A minibinder against a NUDIX hydrolase from Ferrovibrio terrae

The surface that this binder covers on a NUDIX hydrolase from Ferrovibrio terrae consists mainly of an exposed helix face and the loops around it. The helix offers methionine and leucine side chains among polar and charged ones. An acidic loop lies on one side, and a stretch of serine and glycine on the other.

The target sequence, which may be one domain of the protein, is: MKTWRVRDRKLLYSTPRITLYRETVELPDGRIVDDYEQFDMKDFAIIFAQTTDGRVICERQYKHGLRKETLTLPGGQIEDGEDPLMAAQRELLEETGYSSGDWRPLGRFKTHANQGGATVYYFEARHCRLTAAPASGDLEDIQIELFPGAAVTAAARNGEFGVVADLAAIMLATMGNS

The starting design, a helical minibinder of 67 residues, is: GSEWLRRYLERLLEAFKNGKISKKEFYRRYSDIYKRVGKDEPLQEPLAEILAQFIEYRKENRKDRRR

Predicted starting complex, target first:
């Protein structure tokens, strides 16, 4: 395995939401690259959540990065000191009002192979039932939509989920179903 | 069977509301008890109930609710 050596790291910009660095890295052949950007964003969780009758809990909301409304899966940022599974449970309950006692991790992945970004934690939740009224945040208006599983995979193929992280969750949750 | 868990979780949330423990400590203790309960279905209801109350409390008490 050939790794790069970080020779130096300079902080360029930092807010509570994003931190940007410039690294000087040494490649395995000894070349030096002195302007290799890295950034960190908060890690987040995404839940492929299914009701007791097997429908998938989806959301319709505006995503400013896309400049339009899109289908999404429930999810959100993992807070300091919060276990990823707890964050997934909290976000599902907060955004949709659903809870479950039947959770399976689907994996964790980096958002940006070269620059880092965030780690996404994926979960499947089964036998979800409505436990509370949704308590979504002030900046977002989220509509909950329940879909049969086949409709979710068709929507994914048709580009109706506009965020790549949601597509990965759908793929991970359904890979063995065909 | 779940009354001991309800009482524990209620005291934990109260400690957070009263400032006796931090949000990080609340998360740590909630996660610890969640792991000990496992998939025991009768014990999952108190966990969901207290989490819902925690969420509602935070929503009602956020200083940055202004736009």
């Amino acid at each position: 395995m050939k790794t790069w050596r970080v020779r130096d790291r300079k902080l360029l910009y930092s807010t509570p939401r994003i931190t940007l660095y410039r690294e000087t890295v040494e490649l395995p052949d000894g070349r030096i690259v002195d302007d290799y950007e890295q950034f960190d964003m908060k890690d987040f969780a995404i839940i492929f959540a299914q009701t007791t009758d097997g429908r998938v809990i989806c959301e319709r909301q505006y995503k400013h990065g896309l400049r339009k409304e899109t289908l999404t899966l429930p999810g959100g940022q993992i807070e300091d000191g919060e276990d990823p599974l707890m964050a997934a449970q909290r976000e599902l309950l907060e955004e949709t009002g659903y809870s479950s006692g039947d959770w399976r991790p689907l994996g964790r992945f980096k958002t940006h192979a070269n620059q880092g970004g965030a780690t996404v934690y994926y979960f499947e939740a089964r036998h979800c039932r409505l436990t509370a009224a949704p308590a979504s945040g002030d900046l977002e208006d989220i509509q909950i939509e329940l879909f049969p599983g086949a409709a979710v995979t068709a929507a994914a193929r048709n580009g109706e989920f506009g965020v790549v992280a949601d597509l990965a969750a759908i793929m991970l949750a359904t890979m063995g179903n065909s | 069977g779940s009354e001991w868990l309800r009482r524990y979780l209620e005291r934990l949330l109260e400690a957070f509301k009263n400032g006796k423990i931090s949000k990080k400590e609340f998360y740590r203790r909630y996660s610890d008890i969640y792991k000990r309960v496992g998939k025991d279905e009768p014990l999952q209801e108190p966990l969901a109930e207290i989490l819902a109350q925690f969420i509602e409390y935070r929503k009602e008490n956020r200083k940055d609710r202004r736009r």

Every structure and outcome described here comes from computational prediction, and nothing has been measured.

In the starting model, the binder's second helix sets K23, K24 and Y27 against the target's acidic loop, E79 to E82, while binder Y30 and Y34 meet target M86 and Q89. The third helix lays L51 and I55 along the target helix and pairs R58 with target E79. Each candidate is made from the running best, which at first is this starting design.

1. The candidate with K to A at position 59 behaves, in prediction, as a binder about equivalent to the running best. The lysine, on the third helix, only grazes target A135 and S136, and alanine makes no lasting contact. So marginal a side chain appears to contribute little, and the change is not kept.

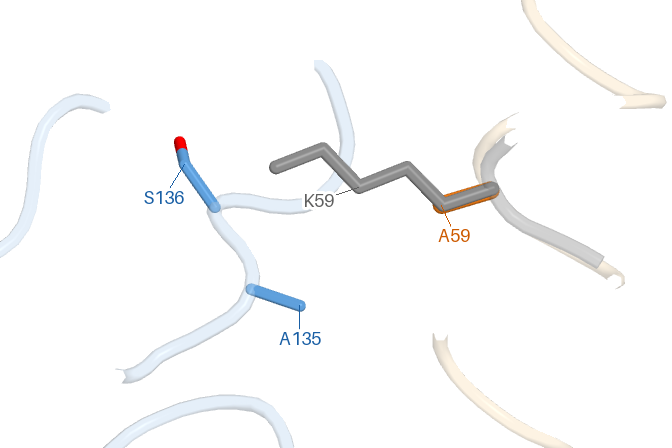
K to A at binder position 59 is shown near target A135 and S136, with the old side chain gray, the new one orange and target residues blue. Throughout, dashed lines are the polar contacts of just the one model drawn; the text follows the consensus of the predictions, so the two can differ.

2. A candidate with Y to E at position 27 is built from the running best, and it is predicted to be much the weaker binder. The tyrosine hydrogen bonds to target E79 and rests against E79, G81, E82 and M86. With glutamate, the model finds no reliable placement for the binder. The likely cause is that a broad ring gives way to a negative charge facing an acidic loop. Tyrosine stays.

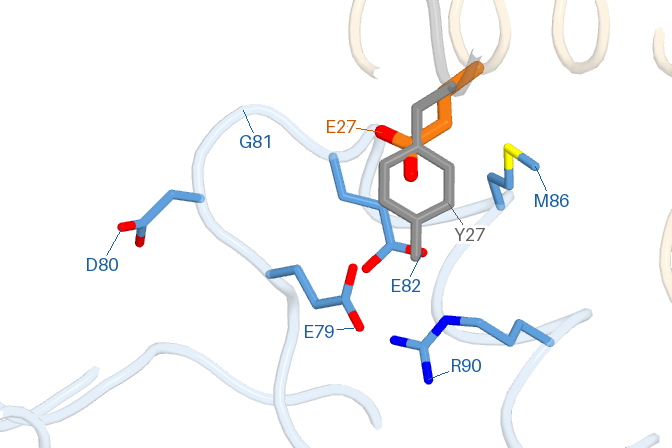
Y to E at binder position 27 is shown with target E79 to E82, M86 and R90.

3. For the change L to F at position 47, the prediction is improved binding relative to the running best. Neither side chain holds a steady contact with the target from this third-helix position. Elsewhere, binder K35 gains a salt bridge to target D83, and binder L51 loses touch with target L93. These contacts do not clearly explain the gain, though the larger ring may help the binder's own helices fit together. The candidate becomes the running best.

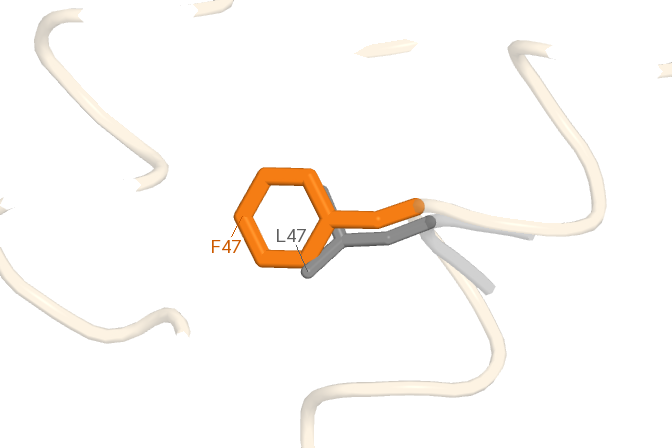
L to F at binder position 47 is shown, with no target residue near enough to draw.

4. The binder is altered by Y to K at position 27 and A to Y at position 52, and its predicted grip is greatly loosened. Lysine forms a salt bridge with target E79, hydrogen bonds to the backbone of D80 and still touches E82 and M86, but binder K23 loses its own bridge to E79. The new tyrosine reaches target A132, where alanine only brushed L93. Complementary charge may be a poor substitute for the ring at position 27, but either change could be responsible. Neither is kept.

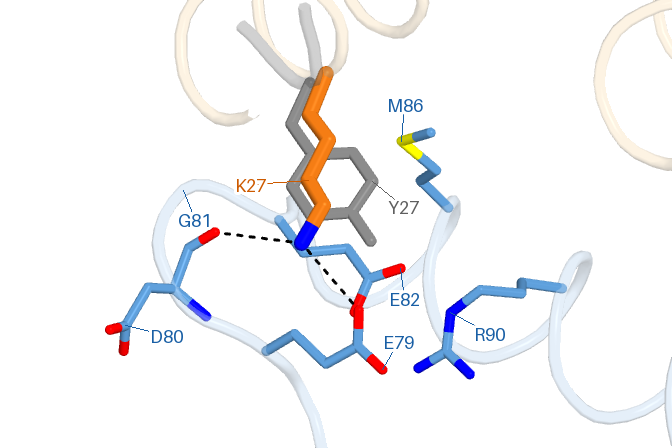
Y to K at binder position 27 is shown with target E79 to E82, M86 and R90.

5. The candidate with K to R at position 24 is modelled as roughly the equal of the running best. Lysine lies against target D80, whereas arginine lies against the neighbouring G81. Both put a long, positive side chain beside the acidic loop, which may be why the exchange matters little. Lysine is retained.

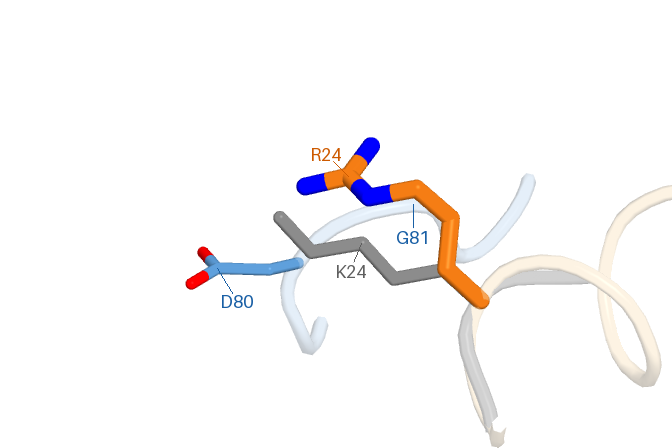
K to R at binder position 24 is shown beside target D80 and G81.

6. Built with I to M at position 55, the next candidate is by far the weaker binder in prediction. Isoleucine sits against R90, L93 and E94 on the target helix, and with methionine no dependable bound arrangement emerges. Both residues are hydrophobic, so shape seems to matter: a compact, branched side chain may fit where a longer, flexible one does not. The running best stands.

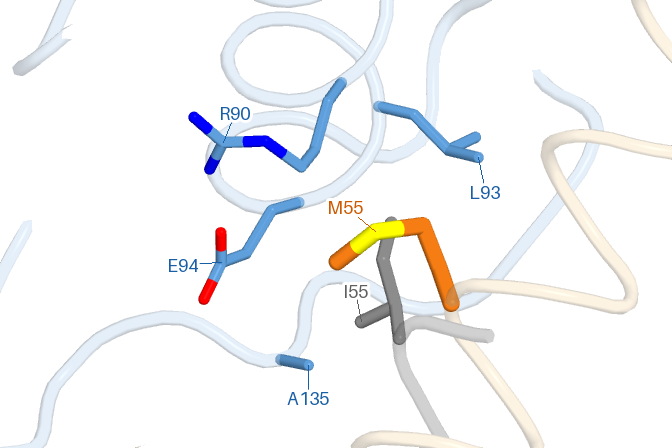
I to M at binder position 55 is shown with target R90, L93, E94 and A135.

7. With A to Y at position 48, computed binding is improved over the running best. Alanine scarcely reaches target L93 and S99. Tyrosine extends from the third helix to lie on target S99 and S100 and hydrogen bond to the backbone of G101. Binder Q44 also gains a bond to that backbone, and binder L51 regains target L93. Small residues leave a loop's main chain accessible, which plausibly suits a flat ring tipped with a hydroxyl. The change is carried forward alongside F47.

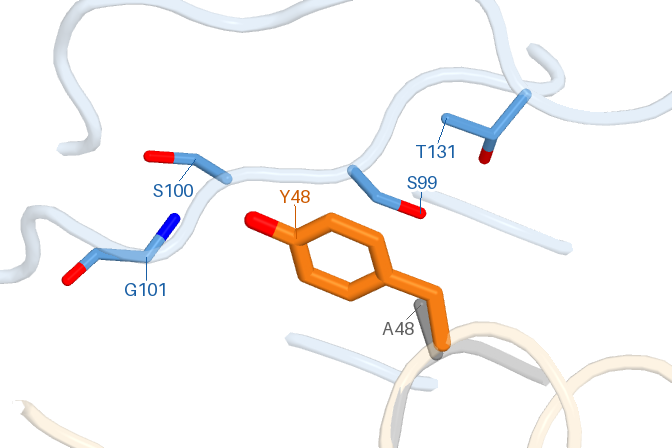
A to Y at binder position 48 is shown with target S99, S100, G101 and T131.

8. The binder is altered by Y to W at position 34, which loosens its modelled hold on the target. Tyrosine touches target L85 and Q89 and hydrogen bonds to Q89. Tryptophan keeps only the packing against Q89, although binder Y48 gains a bond to the backbone of target S100. In these surroundings, the bulkier ring apparently fails to repay the contacts it gives up. The change is set aside.

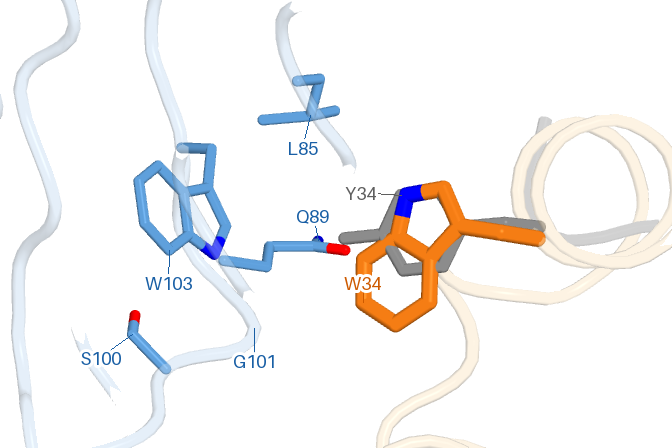
Y to W at binder position 34 is shown with target L85, Q89, S100, G101 and W103.

9. The candidate with L to A at position 51 behaves as a severely compromised binder in the model. Leucine lies across target Q89, R90 and L93, in the middle of the covered surface, and with alanine the binder cannot be placed with confidence. A methyl group probably leaves a gap where the two helices should meet. Leucine stays.

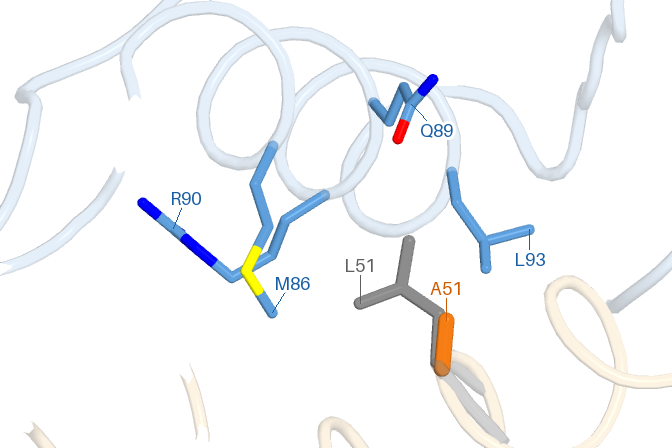
L to A at binder position 51 is laid onto the earlier design's pose, with target M86, Q89, R90 and L93.

10. A candidate with S to I at position 31 is built, and it is expected to bind neither more nor less strongly than the running best. Serine only skims target D83 and M86, while isoleucine settles against both and against L85. Among other shifts, binder E45 gains a salt bridge to target R129, while binder Y27 leaves target G81 and binder Q44 loses its bond to target G101. The gains and losses may cancel, so added contact is no guarantee of progress. Serine is retained.

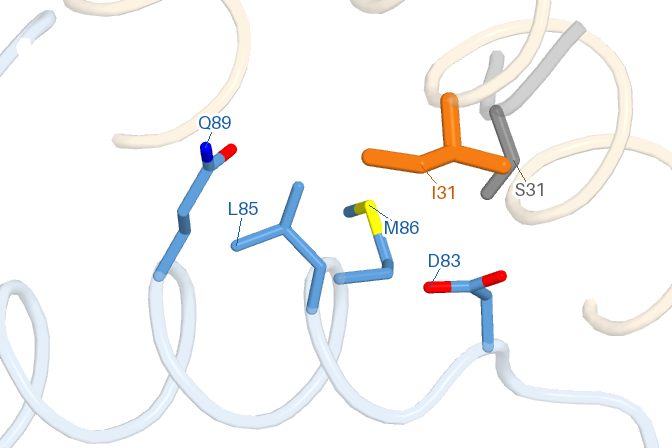
S to I at binder position 31 is shown with target D83, L85, M86 and Q89.

11. For F to V at position 54, the prediction is sharply weakened binding. Phenylalanine makes only glancing contact with target R90, and valine has no steady partner on the target. Binder L51 exchanges target L93 for M86, and binder K24 parts from target D80. The direct contact is too slight to explain so large a loss; the ring may instead brace the binder's third helix from within. The change is dropped.

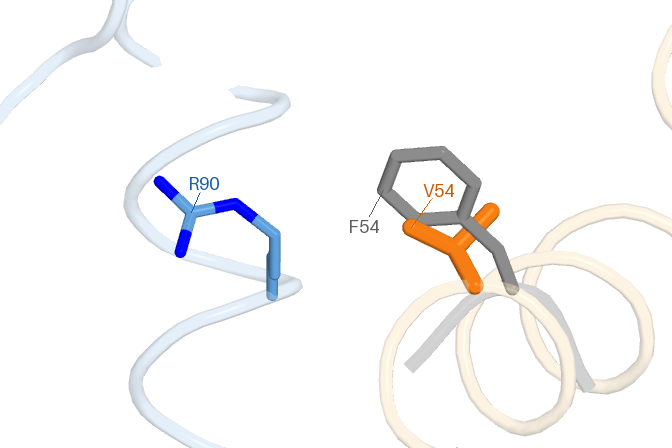
F to V at binder position 54 is shown near target R90.

12. The binder is altered by K to D at position 24 and F to V at position 26, and its computed grip becomes far looser. Beforehand, the lysine touches target D80 and the phenylalanine touches target M86; afterwards, the model gives no trustworthy complex. Aspartate could repel the acidic loop, and valine could leave the methionine less well covered, but their effects cannot be separated. Neither goes forward.

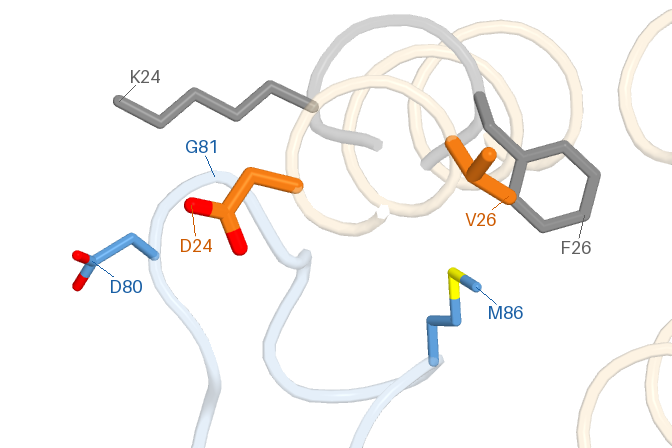
K to D at binder position 24 and F to V at position 26 are shown with target D80, G81 and M86.

13. The candidate with Y to L at position 30 and Y to W at position 34 behaves, in prediction, as an improved binder. Leucine keeps the contact with target M86. Tryptophan gives up target L85 and the hydrogen bond to Q89, and lies against Q89 and G101. Binder F47 now reaches target M86 and Q89, while binder Q44 and Y48 lose their bonds to target G101. The same tryptophan alone is unfavorable in candidate 8, so the smaller leucine may give the nearby rings room to settle. Leucine is not tested alone, and the pair enters the running best together.

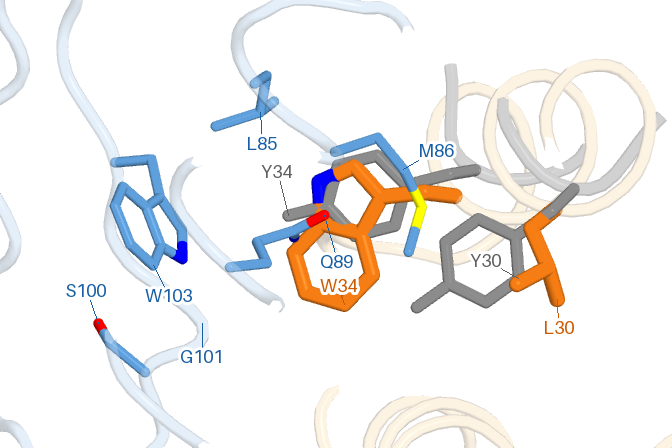
Y to L at binder position 30 and Y to W at position 34 are shown with target L85, M86, Q89, S100, G101 and W103.

14. Built with I to V at position 33, this candidate is predicted to bind about as well as the running best. Neither residue makes steady contact with the target from this second-helix position, and the binder seems to tolerate the loss of one carbon there. Isoleucine remains.

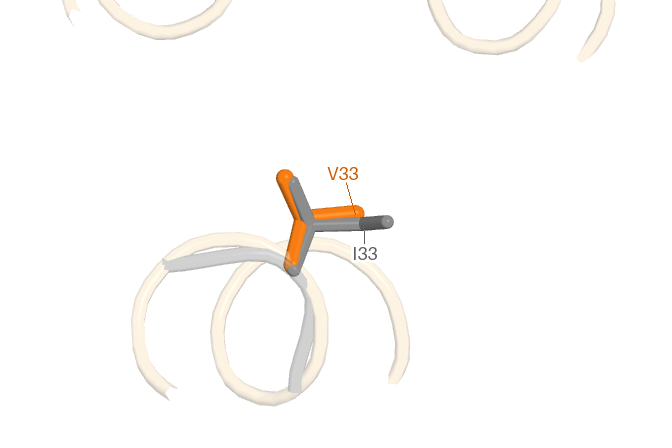
I to V at binder position 33 is shown, with no target residue within drawing range.

15. With F to L at position 47, computed binding is greatly weakened relative to the running best. Phenylalanine by now rests on target M86 and Q89, and the restored leucine holds neither. Its neighbours suffer too: binder W34 leaves target G101, binder Y48 loses a hydrogen bond to target Q89, and binder L51 leaves target M86. A salt bridge gained between binder K35 and target D83 does not compensate. Together with candidate 3, this suggests that the ring organizes the side chains around it. Phenylalanine is kept.

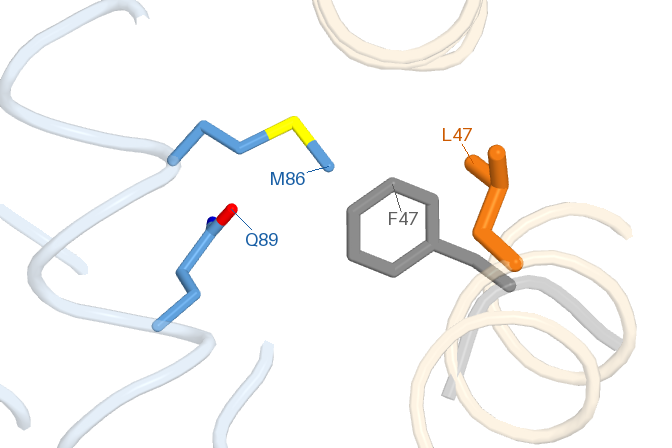
F to L at binder position 47 is shown with target M86 and Q89.

16. The binder is altered by W to F at position 34 and K to L at position 59, and its predicted hold is much loosened. Phenylalanine touches target L85, M86 and Q89 but gives up G101, and leucine rests on target A135, which lysine only grazes. Binder R28 and S31 gain hydrogen bonds to the target backbone at G81 and D83, while binder K23 and Y27 lose their polar links to target E79. That rearrangement may be the cost, though it cannot be assigned to either change. Both are discarded.

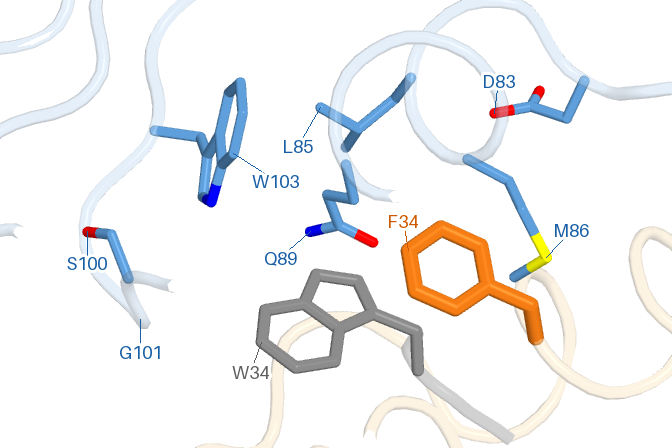
W to F at binder position 34 is shown with target D83, L85, M86, Q89, S100, G101 and W103.

The best design overall is candidate 13, which differs from the start by L30, W34, F47 and Y48. It is predicted to bind far better than the starting design, and its interface is modelled with confidence.

Its sequence is: GSEWLRRYLERLLEAFKNGKISKKEFYRRLSDIWKRVGKDEPLQEPFYEILAQFIEYRKENRKDRRR

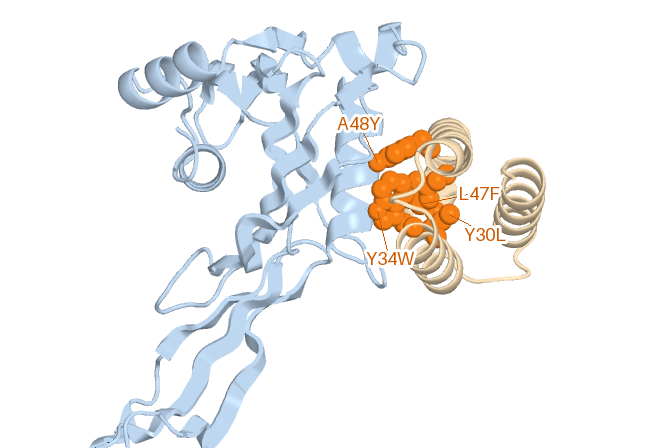
The whole final complex is shown with the target pale blue, the binder pale orange and the side chains that differ from the start as orange spheres.

Along the target helix, the predictions favor closely fitted hydrophobic side chains: binder L51 and I55 against target R90 and L93, and binder F47 over target M86 and Q89. Toward the target's S99 to G101 loop they favor large rings, with tyrosine at binder position 48, which in the final model hydrogen bonds to target Q89, W103 and the backbone of S100. Tryptophan at binder position 34 is favored when leucine accompanies it at position 30. At the acidic loop, the favored design keeps binder Y27, salt bridges from binder K23 and R58 to target E79, and a positive residue at binder position 24.

The predictions argue against shrinking binder positions 47, 51 or 54, even though the last hardly meets the target, and against methionine at position 55. Acidic residues facing the acidic loop also appear best avoided, as do changes that break the binder's links to target E79.